The target was a polymerase nucleotidyl transferase domain-containing protein from an Acidobacteriota bacterium.

Target sequence: MSGRQKYFQLNHEYPLFDEVGSIVAKTIGVVLQIAKSLKKLEGVQEAYLYGSFARNQQDSASDIDVLVVGNPKGGALAEEMRKLERRLGREINYTVLAPKEFESRRARKDAFLENVWHNKRVSLVGAA

Starting nanobody, numbered sequentially along the chain: QVQLVESGGGLAQAGGSLRLSCAASGRTFRIRTTAWFRQPPGKEREFVAAGFWRRGSTYYADSVKGRFTISRDNAKNTVYLQMNSLKPEDTAVYYCAASEAGFYSSPEQVLYWGQGTQVTVSS

Predicted structure:
């Protein structure tokens, strides 16, 4: 059976058209790379891109803003974020909230989370 | 390595003020955020305030908002916590914390801790 060779060759082809087409052009590489890196980490439950990159209003000095909900190990997360910063050529400002803290602050309308939720954001990790 | 040294703790009366300092040394260029946490008697360590230095953003726990102010002296690699209108419930060991990330609500994300300074507020 040579079906394995056919699938292997398909996996070496250019990026899938649907994935490229589903991303706002200015943020396509950012969303895909950050999401891939965060999915490698244990403890990441949800993650979001927000701020100027989520709104396509970034300039050459803009940082990438990421919210992480979960309990990843801080050293492992920091190492992955440093790798991403080198690859993307931009600093990543990320905030990590434990799930219980995240839900509690959402319910109390925490000023930071209210700002994130009242503006455009892009899901990086998680179903919702 | 980054080393953090707190100072400025002590005794205060309710309604009074204290200013805590956190001097950072070592490879500080990687530190993006500095925060204050506190551990009240018999309780878990809890978030107090954080500064996100590149953006100049600050964040506070609801229990201290309007009373405490975090600030930084870039030239001295020192972060301050100005504590006004102190209450007996502010009694705790206060810790300076630093990370390459924002961690103002989850102490497991802290990369470096200071040794802590005691603040006691009497009525």
């Amino acid at each position: 059976m040579s079906g394995r060779q056919k699938y292997f060759q398909l996996n070496h082809e250019y990026p899938l058209f649907d994935e490229v087409g589903s991303i706002v052009a200015k943020t396509i590489g950012v969303v895909l790379q950050i999401a891939k890196s965060l999915k490698k980490l244990e403890g990441v439950q949800e993650a979001y891109l927000y701020g100027s990159f989520a709104r396509n209003q970034q300039d050459s000095a803009s940082d990438i803003d990421v919210l992480v909900v979960g309990n990843p190990k801080g050293g492992a997360l920091a190492e992955e974020m440093r790798k991403l910063e080198r690859r993307l050529g931009r600093e990543i400002n990320y905030t990590v909230l434990a799930p219980k803290e995240f839900e509690s602050r959402r319910a109390r309308k925490d000023a930071f989370l209210e700002n994130v939720w009242h503006n455009k954001r892009v899901s990086l990790v998680g179903a919702a | 390595q980054v080393q953090l040294v707190e100072s400025g703790g002590g005794l205060a009366q309710a309604g009074g003020s204290l200013r805590l300092s956190c001097a950072a040394s070592g490879r500080t260029f990687r530190i993006r955020t500095t925060a204050w946490f506190r551990q009240p008697p018999g309780k878990e360590r809890e978030f107090v305030a954080a500064g996100f230095w590149r953006r100049g953003s600050t964040y506070y726990a609801d229990s201290v908002k309007g009373r405490f102010t975090i600030s930084r002296d870039n030239a001295k690699n020192t972060v301050y916590l100005q504590m006004n209108s102190l209450k007996p419930e502010d009694t705790a060991v206060y810790y300076c914390a630093a990370s390459e990330a924002g961690f103002y609500s989850s102490p497991e994300q802290v990369l470096y801790w200071g040794q802590g300074t005691q603040v006691t507020v009497s009525s």

All structures and effects on binding described here came from computation, not from experiments.

The first step combined R30Q+R54N+E100L+Y104L. In the nanobody, R30 of CDR1 sat near the target's like-charged R82, while E100 of CDR3 formed a salt bridge with that same arginine. R54 of CDR2 paired with the target's E91, and Y104 had no consistent partner. The combination was predicted to weaken binding, and the starting design remained the parent. The variant could not be placed reliably on the target. Losing the salt bridges may have outweighed any relief from repulsion.

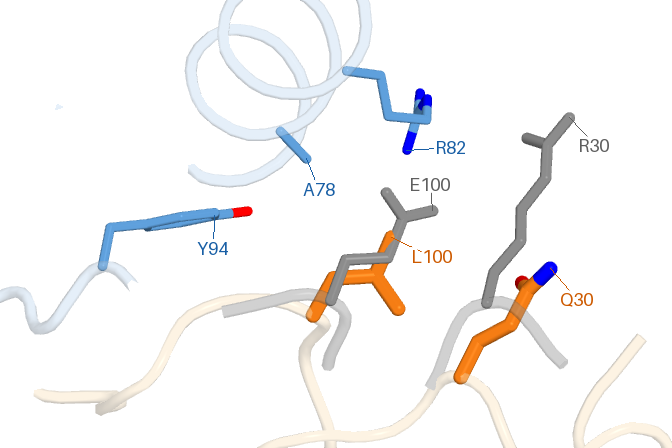
E100L and R30Q near the target's A78, R82 and Y94, with old side chains in gray, new ones in orange and target residues in blue. The close-ups each come from a single predicted structure, whose polar contacts are dashed; the text follows the consensus of the predictions, so the two can differ.

Next came L111A, which shortened a CDR3 leucine that just grazed a target helix at G74, G75 and A78. Predicted affinity fell, so the leucine stayed. No dependable bound structure emerged. Glycine and alanine leave a helix surface fairly open, and a partner may need a longer side chain to reach it.

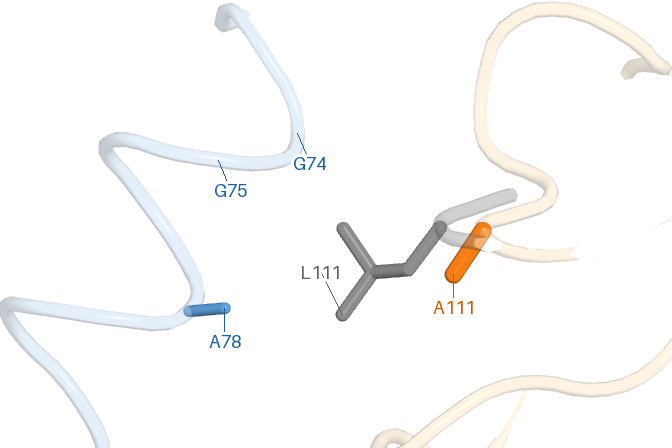
L111A beside the target's G74, G75 and A78.

L111G removed that side chain altogether, along with its light touch on the helix. This substitution underperformed the parent in silico and was dropped. Its position on the target was uncertain. As with alanine, lost reach was a plausible cause, and glycine may also have loosened the loop.

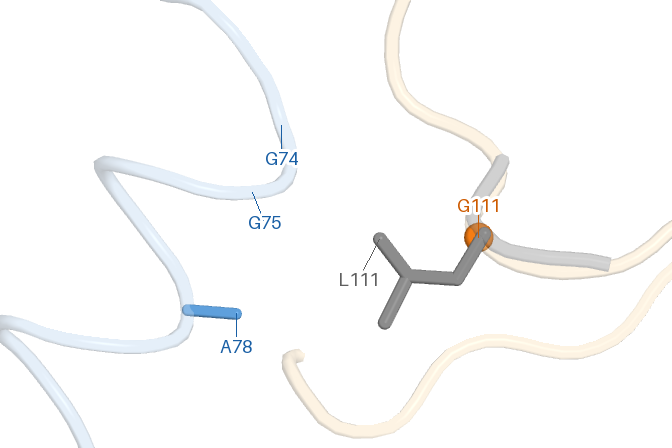
L111G laid onto the parent's pose, with the target's G74, G75 and A78.

The fourth step was R32N+R54W+S105R+L111V. R32 in CDR1 had a salt bridge to the target's E85 and a hydrogen bond to its I92 backbone, and R54 paired with E91. In CDR3, S105 brushed the target's V96, L97 and E101, while L111 skimmed the helix. The set was expected to hurt and was not kept. The model found no convincing way to dock it. Taking positive charges away from an acidic patch was a likely cost, though no substitution was isolated.

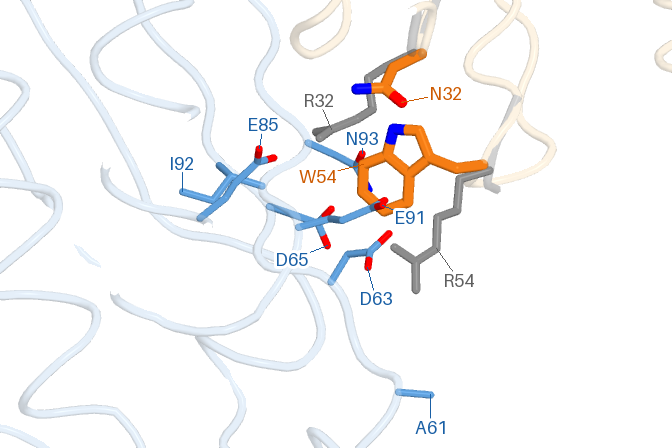
R54W and R32N laid onto the parent's pose, near the target's D63, D65, E85, E91 and I92.

Q109R changed a CDR3 glutamine that hydrogen-bonded to the backbone of the target's P72 and rested against its V96. Binding was predicted to weaken, leaving the parent unchanged. Without a trustworthy structure, the arginine's contacts were unknown. Its length and charge may have suited this site poorly, between a loop backbone and a nonpolar side chain.

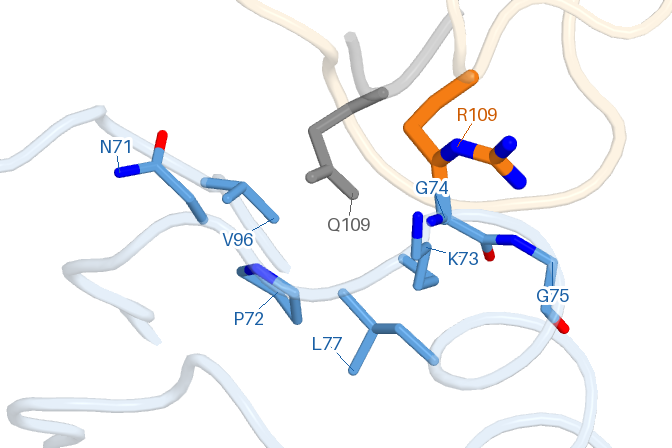
Q109R near the target's N71, P72, K73 and V96.

F103Q replaced a CDR3 phenylalanine that had no steady contact with the target. Predicted affinity rose sharply, and this variant became the parent. Q103 lay against the target's T95 and made a backbone-to-backbone hydrogen bond with V96, while the binder's R32 gained a salt bridge to E91. The binder's G102 already paired with the backbone of Y94, so the new bond extended the pairing along that target strand. Any residue can in principle make such a bond; the slimmer, polar glutamine probably just fitted more comfortably beside the threonine.

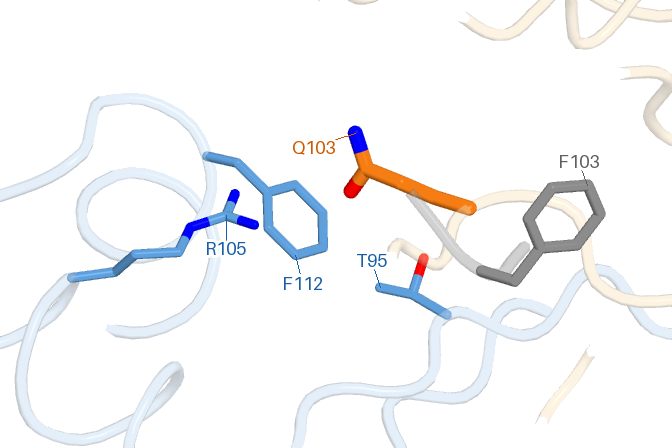
F103Q with the target's T95, R105 and F112.

In S57T+L111E, the CDR2 serine had no regular partner, whereas L111 by now sat against the target's A78. The pair was predicted to be very damaging and was discarded. No reliable complex was obtained. A carboxylate pressed onto a nonpolar helix face would shed water with little in return, although a contribution from T57 could not be excluded.

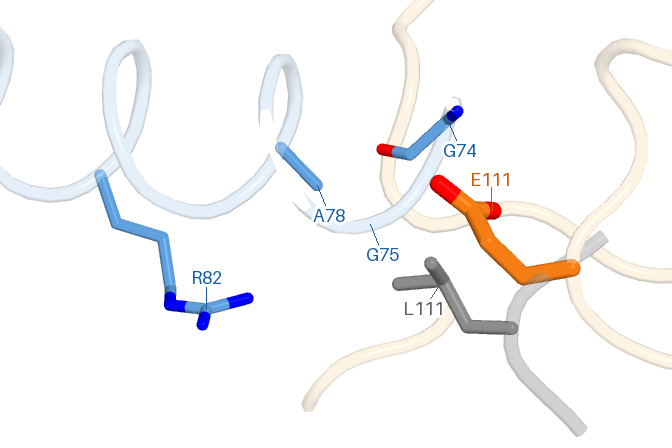
L111E near the target's G74, G75, A78 and R82.

E108R+Q109L altered neighboring CDR3 residues. E108 shared a backbone hydrogen bond with the target's G74, and Q109 still engaged P72 and V96. The variant underperformed badly in silico, so the parent stood. The binder's new R108 lay against the target's N71 and bonded to its backbone, but the G74 bond was gone. L109 kept the V96 contact and lost the bond to P72, which a leucine side chain cannot make. Giving up these anchors on the target's loop and helix tip probably mattered.

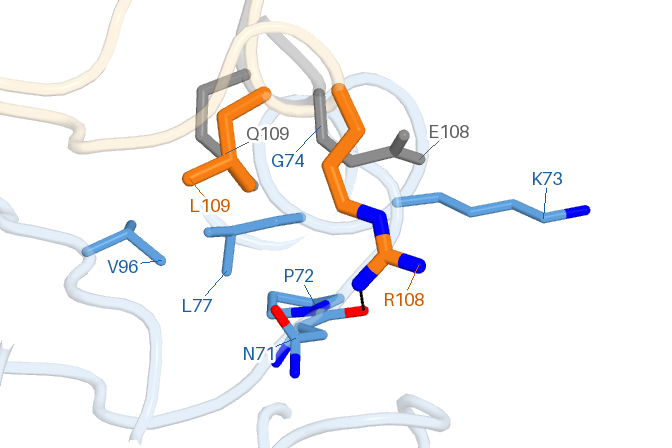
Q109L and E108R beside the target's N71, P72, G74 and V96.

The ninth step was R32K+G102D. R32 was paired with the target's E91, and G102 with the backbone of its Y94. Together the substitutions were expected to help, and both were carried forward. Each preserved its existing interaction, and D102 added packing on the target's N93. Elsewhere, the binder's S105 gained a backbone bond to V96, R54 settled on N93 as F52 left it, and R55 traded its salt bridge with D65 for contact with the target's F112. Replacing a flexible glycine may have steadied the strand pairing, but the lysine's share was unknown.

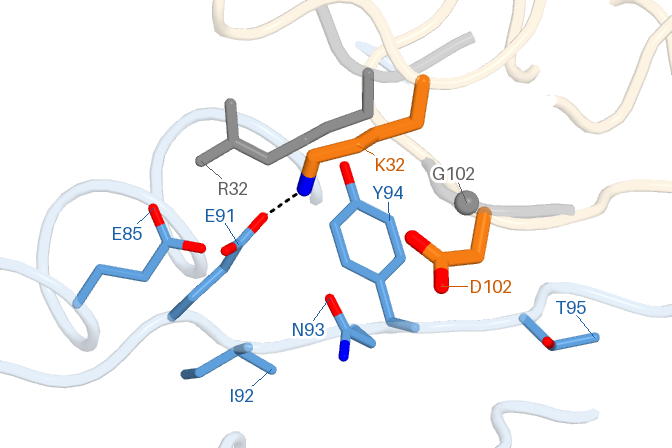
R32K and G102D with the target's E85, E91, N93 and Y94.

Y59R+E100L+Q103E+Y112N followed. Y59 in CDR2 had no stable contact, E100 formed its salt bridge with the target's R82, and the binder's Y112 barely reached that arginine. Q103 lay along the target's T95 and V96. Predicted affinity dropped steeply, and none of the substitutions was retained. The bound arrangement could not be resolved. Leucine would break the R82 salt bridge, and E103 would put a charge against the paired strand, either of which might have contributed.

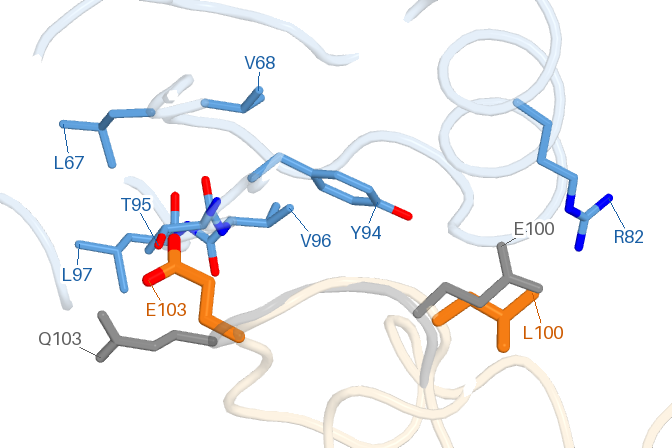
Q103E and E100L laid onto the parent's pose, near the target's R82, Y94, T95 and V96.

Then came K32H+R54F+D102S+L111Y. K32 paired with the target's E91, R54 with D63 and N93, and D102 touched N93 and the Y94 backbone. L111 leaned on the helix at G74 and A78. This set was predicted to weaken binding greatly, and the parent was kept. No credible placement was found. As in the fourth step, positions 32 and 54 both lost their positive charge, which probably suited the target's acidic patch poorly. A tyrosine might also have crowded the helix.

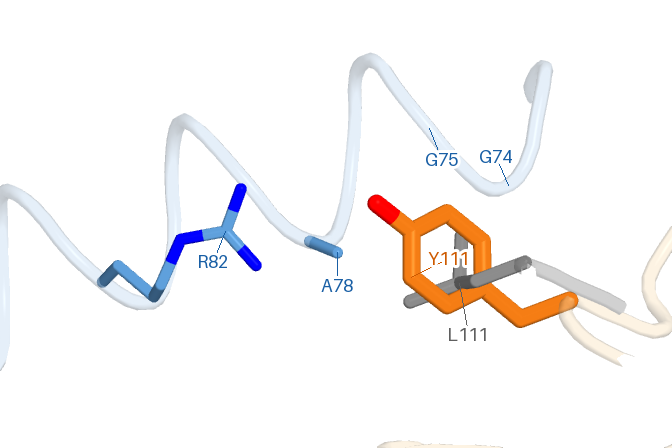
L111Y beside the target's G74, G75, A78 and R82.

Y104F+S105Y+Q109H+L111Q lay entirely within CDR3. Y104 hardly touched the target's V96, while S105 bonded to the V96 and A98 backbones and contacted L97 and E101. Q109 met P72 and V96, and L111 covered G74 and A78. The combination outperformed the parent in silico and replaced it.

Y105 gave up the serine's hydrogen bonds but spread across the target's L97, E101 and R105. H109 bonded to the G70 backbone and nestled among P72, V96, L97 and A98. Q111 still reached A78, and F104 stayed marginal. The binder's Y59 also gained hydrogen bonds to the target's R105 and R108. Broader packing by the rings at 105 and 109 was a plausible explanation, though neither was tested alone.

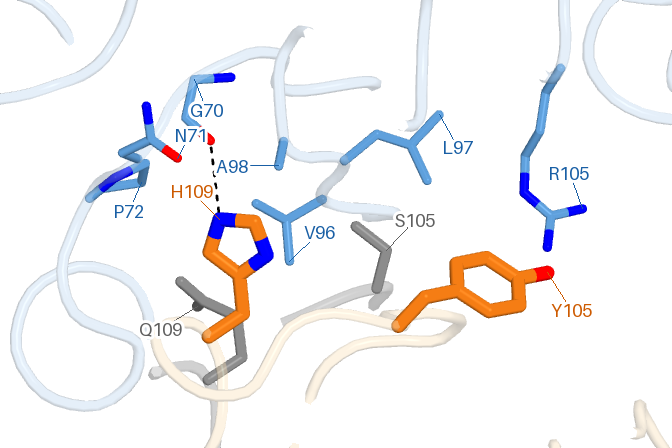
Q109H and S105Y with the target's G70, P72, V96, L97, A98 and R105.

D102S+Y105F changed the aspartate whose backbone paired with the target's Y94 and the tyrosine lying over its L97, E101 and R105. The pair was predicted to be tolerated, with essentially no change, and the parent stayed. S102 kept the backbone bond and added a hydrogen bond to N93, while F105 covered the same surface as tyrosine. The binder's R54 shifted from packing on N93 to salt bridges with D63 and E91, and R55 left the target's F112. Neither the aspartate's charge nor the tyrosine's hydroxyl seemed essential, unless their effects canceled.

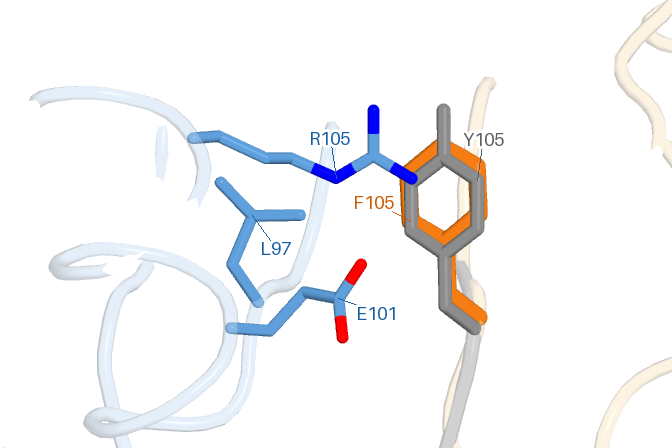
Y105F against the target's L97, E101 and R105.

R30E+A101F came next. R30 rested on the target's R82 despite their like charges and formed a salt bridge with E85. The binder's A101 was tucked against the target's Y94. These substitutions were expected to hurt considerably and were left behind. The model could not settle on a binding mode. A glutamate at 30 might attract R82 but would repel E85, and a phenylalanine may have been too large for the alanine's niche.

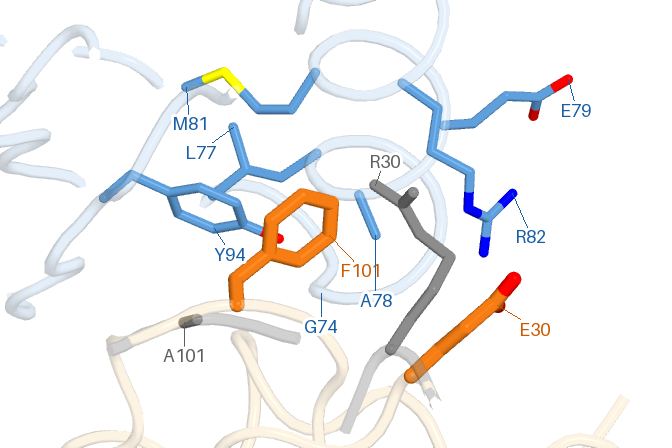
A101F and R30E laid onto the parent's pose, near the target's A78, M81, R82 and Y94.

R55K+E100D+D102N+V110I made chemically conservative swaps. R55 lay on the target's F112, E100 paired with R82, D102 bonded to the Y94 backbone, and V110 skimmed G74 and G75. Predicted affinity fell a long way, so the parent was retained. There was no reliable structure to explain why. A shorter acid might have struggled to reach R82, and lysine lacks the flat guanidinium group that lets arginine lie against an aromatic ring.

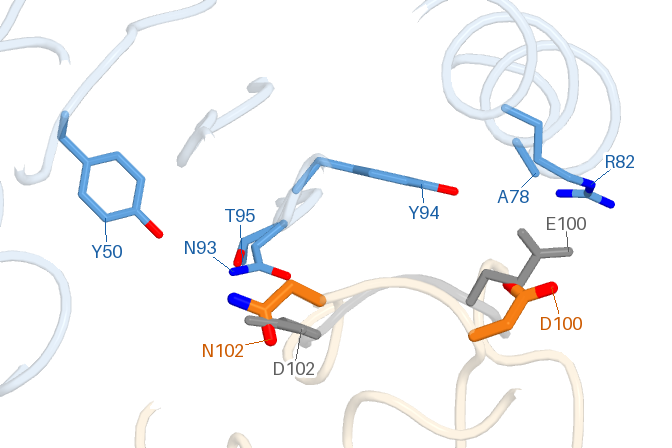
D102N and E100D near the target's R82, N93, Y94 and T95.

K32R+F52N+D102S+Q103F involved all three CDRs. K32 hydrogen-bonded to the target's N93, F52 had no lasting contact, and D102 paired with Y94. Q103 packed on and hydrogen-bonded to T95, besides pairing with V96. The variant underperformed in silico and was not adopted. R32 added a salt bridge to E91, N52 found no steady partner, and the backbone pairing survived. However, F103 could not hydrogen-bond to T95, and the binder's Y59 lost its bond to the target's R105. The result agreed with the earlier preference for glutamine at 103, without isolating it.

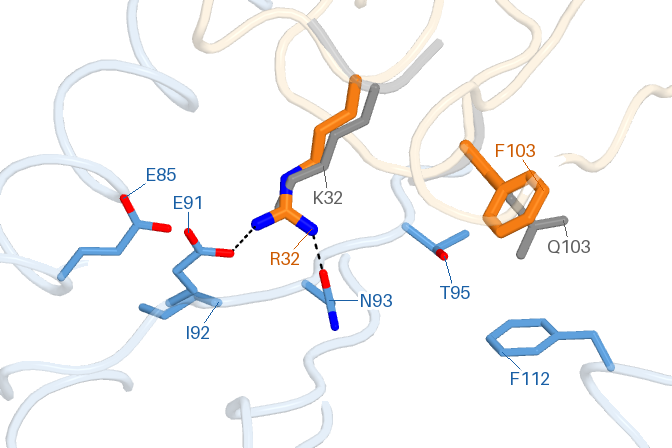
Q103F and K32R with the target's E91, N93, T95 and F112.

The best design overall came from the twelfth step and carried R32K+G102D+F103Q+Y104F+S105Y+Q109H+L111Q. It was predicted to bind far more strongly than the starting nanobody, with a confidently modelled interface.

Final sequence: QVQLVESGGGLAQAGGSLRLSCAASGRTFRIKTTAWFRQPPGKEREFVAAGFWRRGSTYYADSVKGRFTISRDNAKNTVYLQMNSLKPEDTAVYYCAASEADQFYSPEHVQYWGQGTQVTVSS

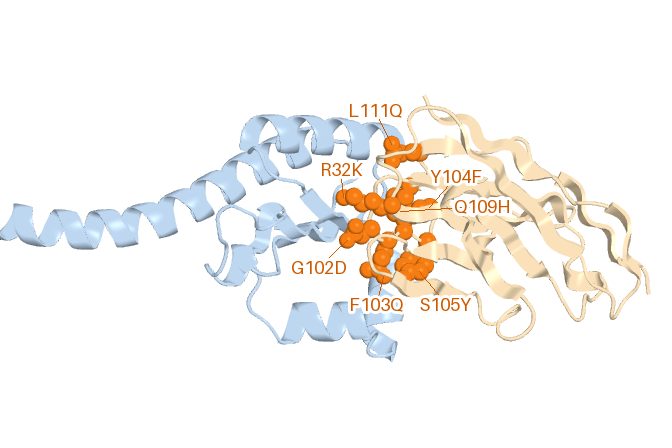
The final complex, with the target in pale blue, the binder in pale orange and side chains that differ from the start as orange spheres.

The predictions favored a CDR3 that paired its backbone, at binder positions 102 and 103, with the target's Y94 to V96 strand. Glutamine at 103 had the clearest support, while aspartate or serine appeared to serve at 102. With evidence only from combined substitutions, the preferred surroundings were a small residue at 101, an aromatic ring at 105 over the target's L97, E101 and R105, and a histidine at 109 that could both pack and hydrogen-bond. Leucine or glutamine at 111 reached the target's A78.

Around this core, the favored design kept E100 opposite the target's R82 and E108 at its G74. It held positive side chains at 30, 32 and 54 toward the target's acidic patch and N93, with R55 on the target's F112 and Y59 at its R105 and R108. The predictions argued most directly against phenylalanine at 103, arginine at 109 and alanine or glycine at 111. More tentatively, they discouraged bulk at 101, an acid at 111, replacing E100, and stripping the positive charges from CDR1 and CDR2.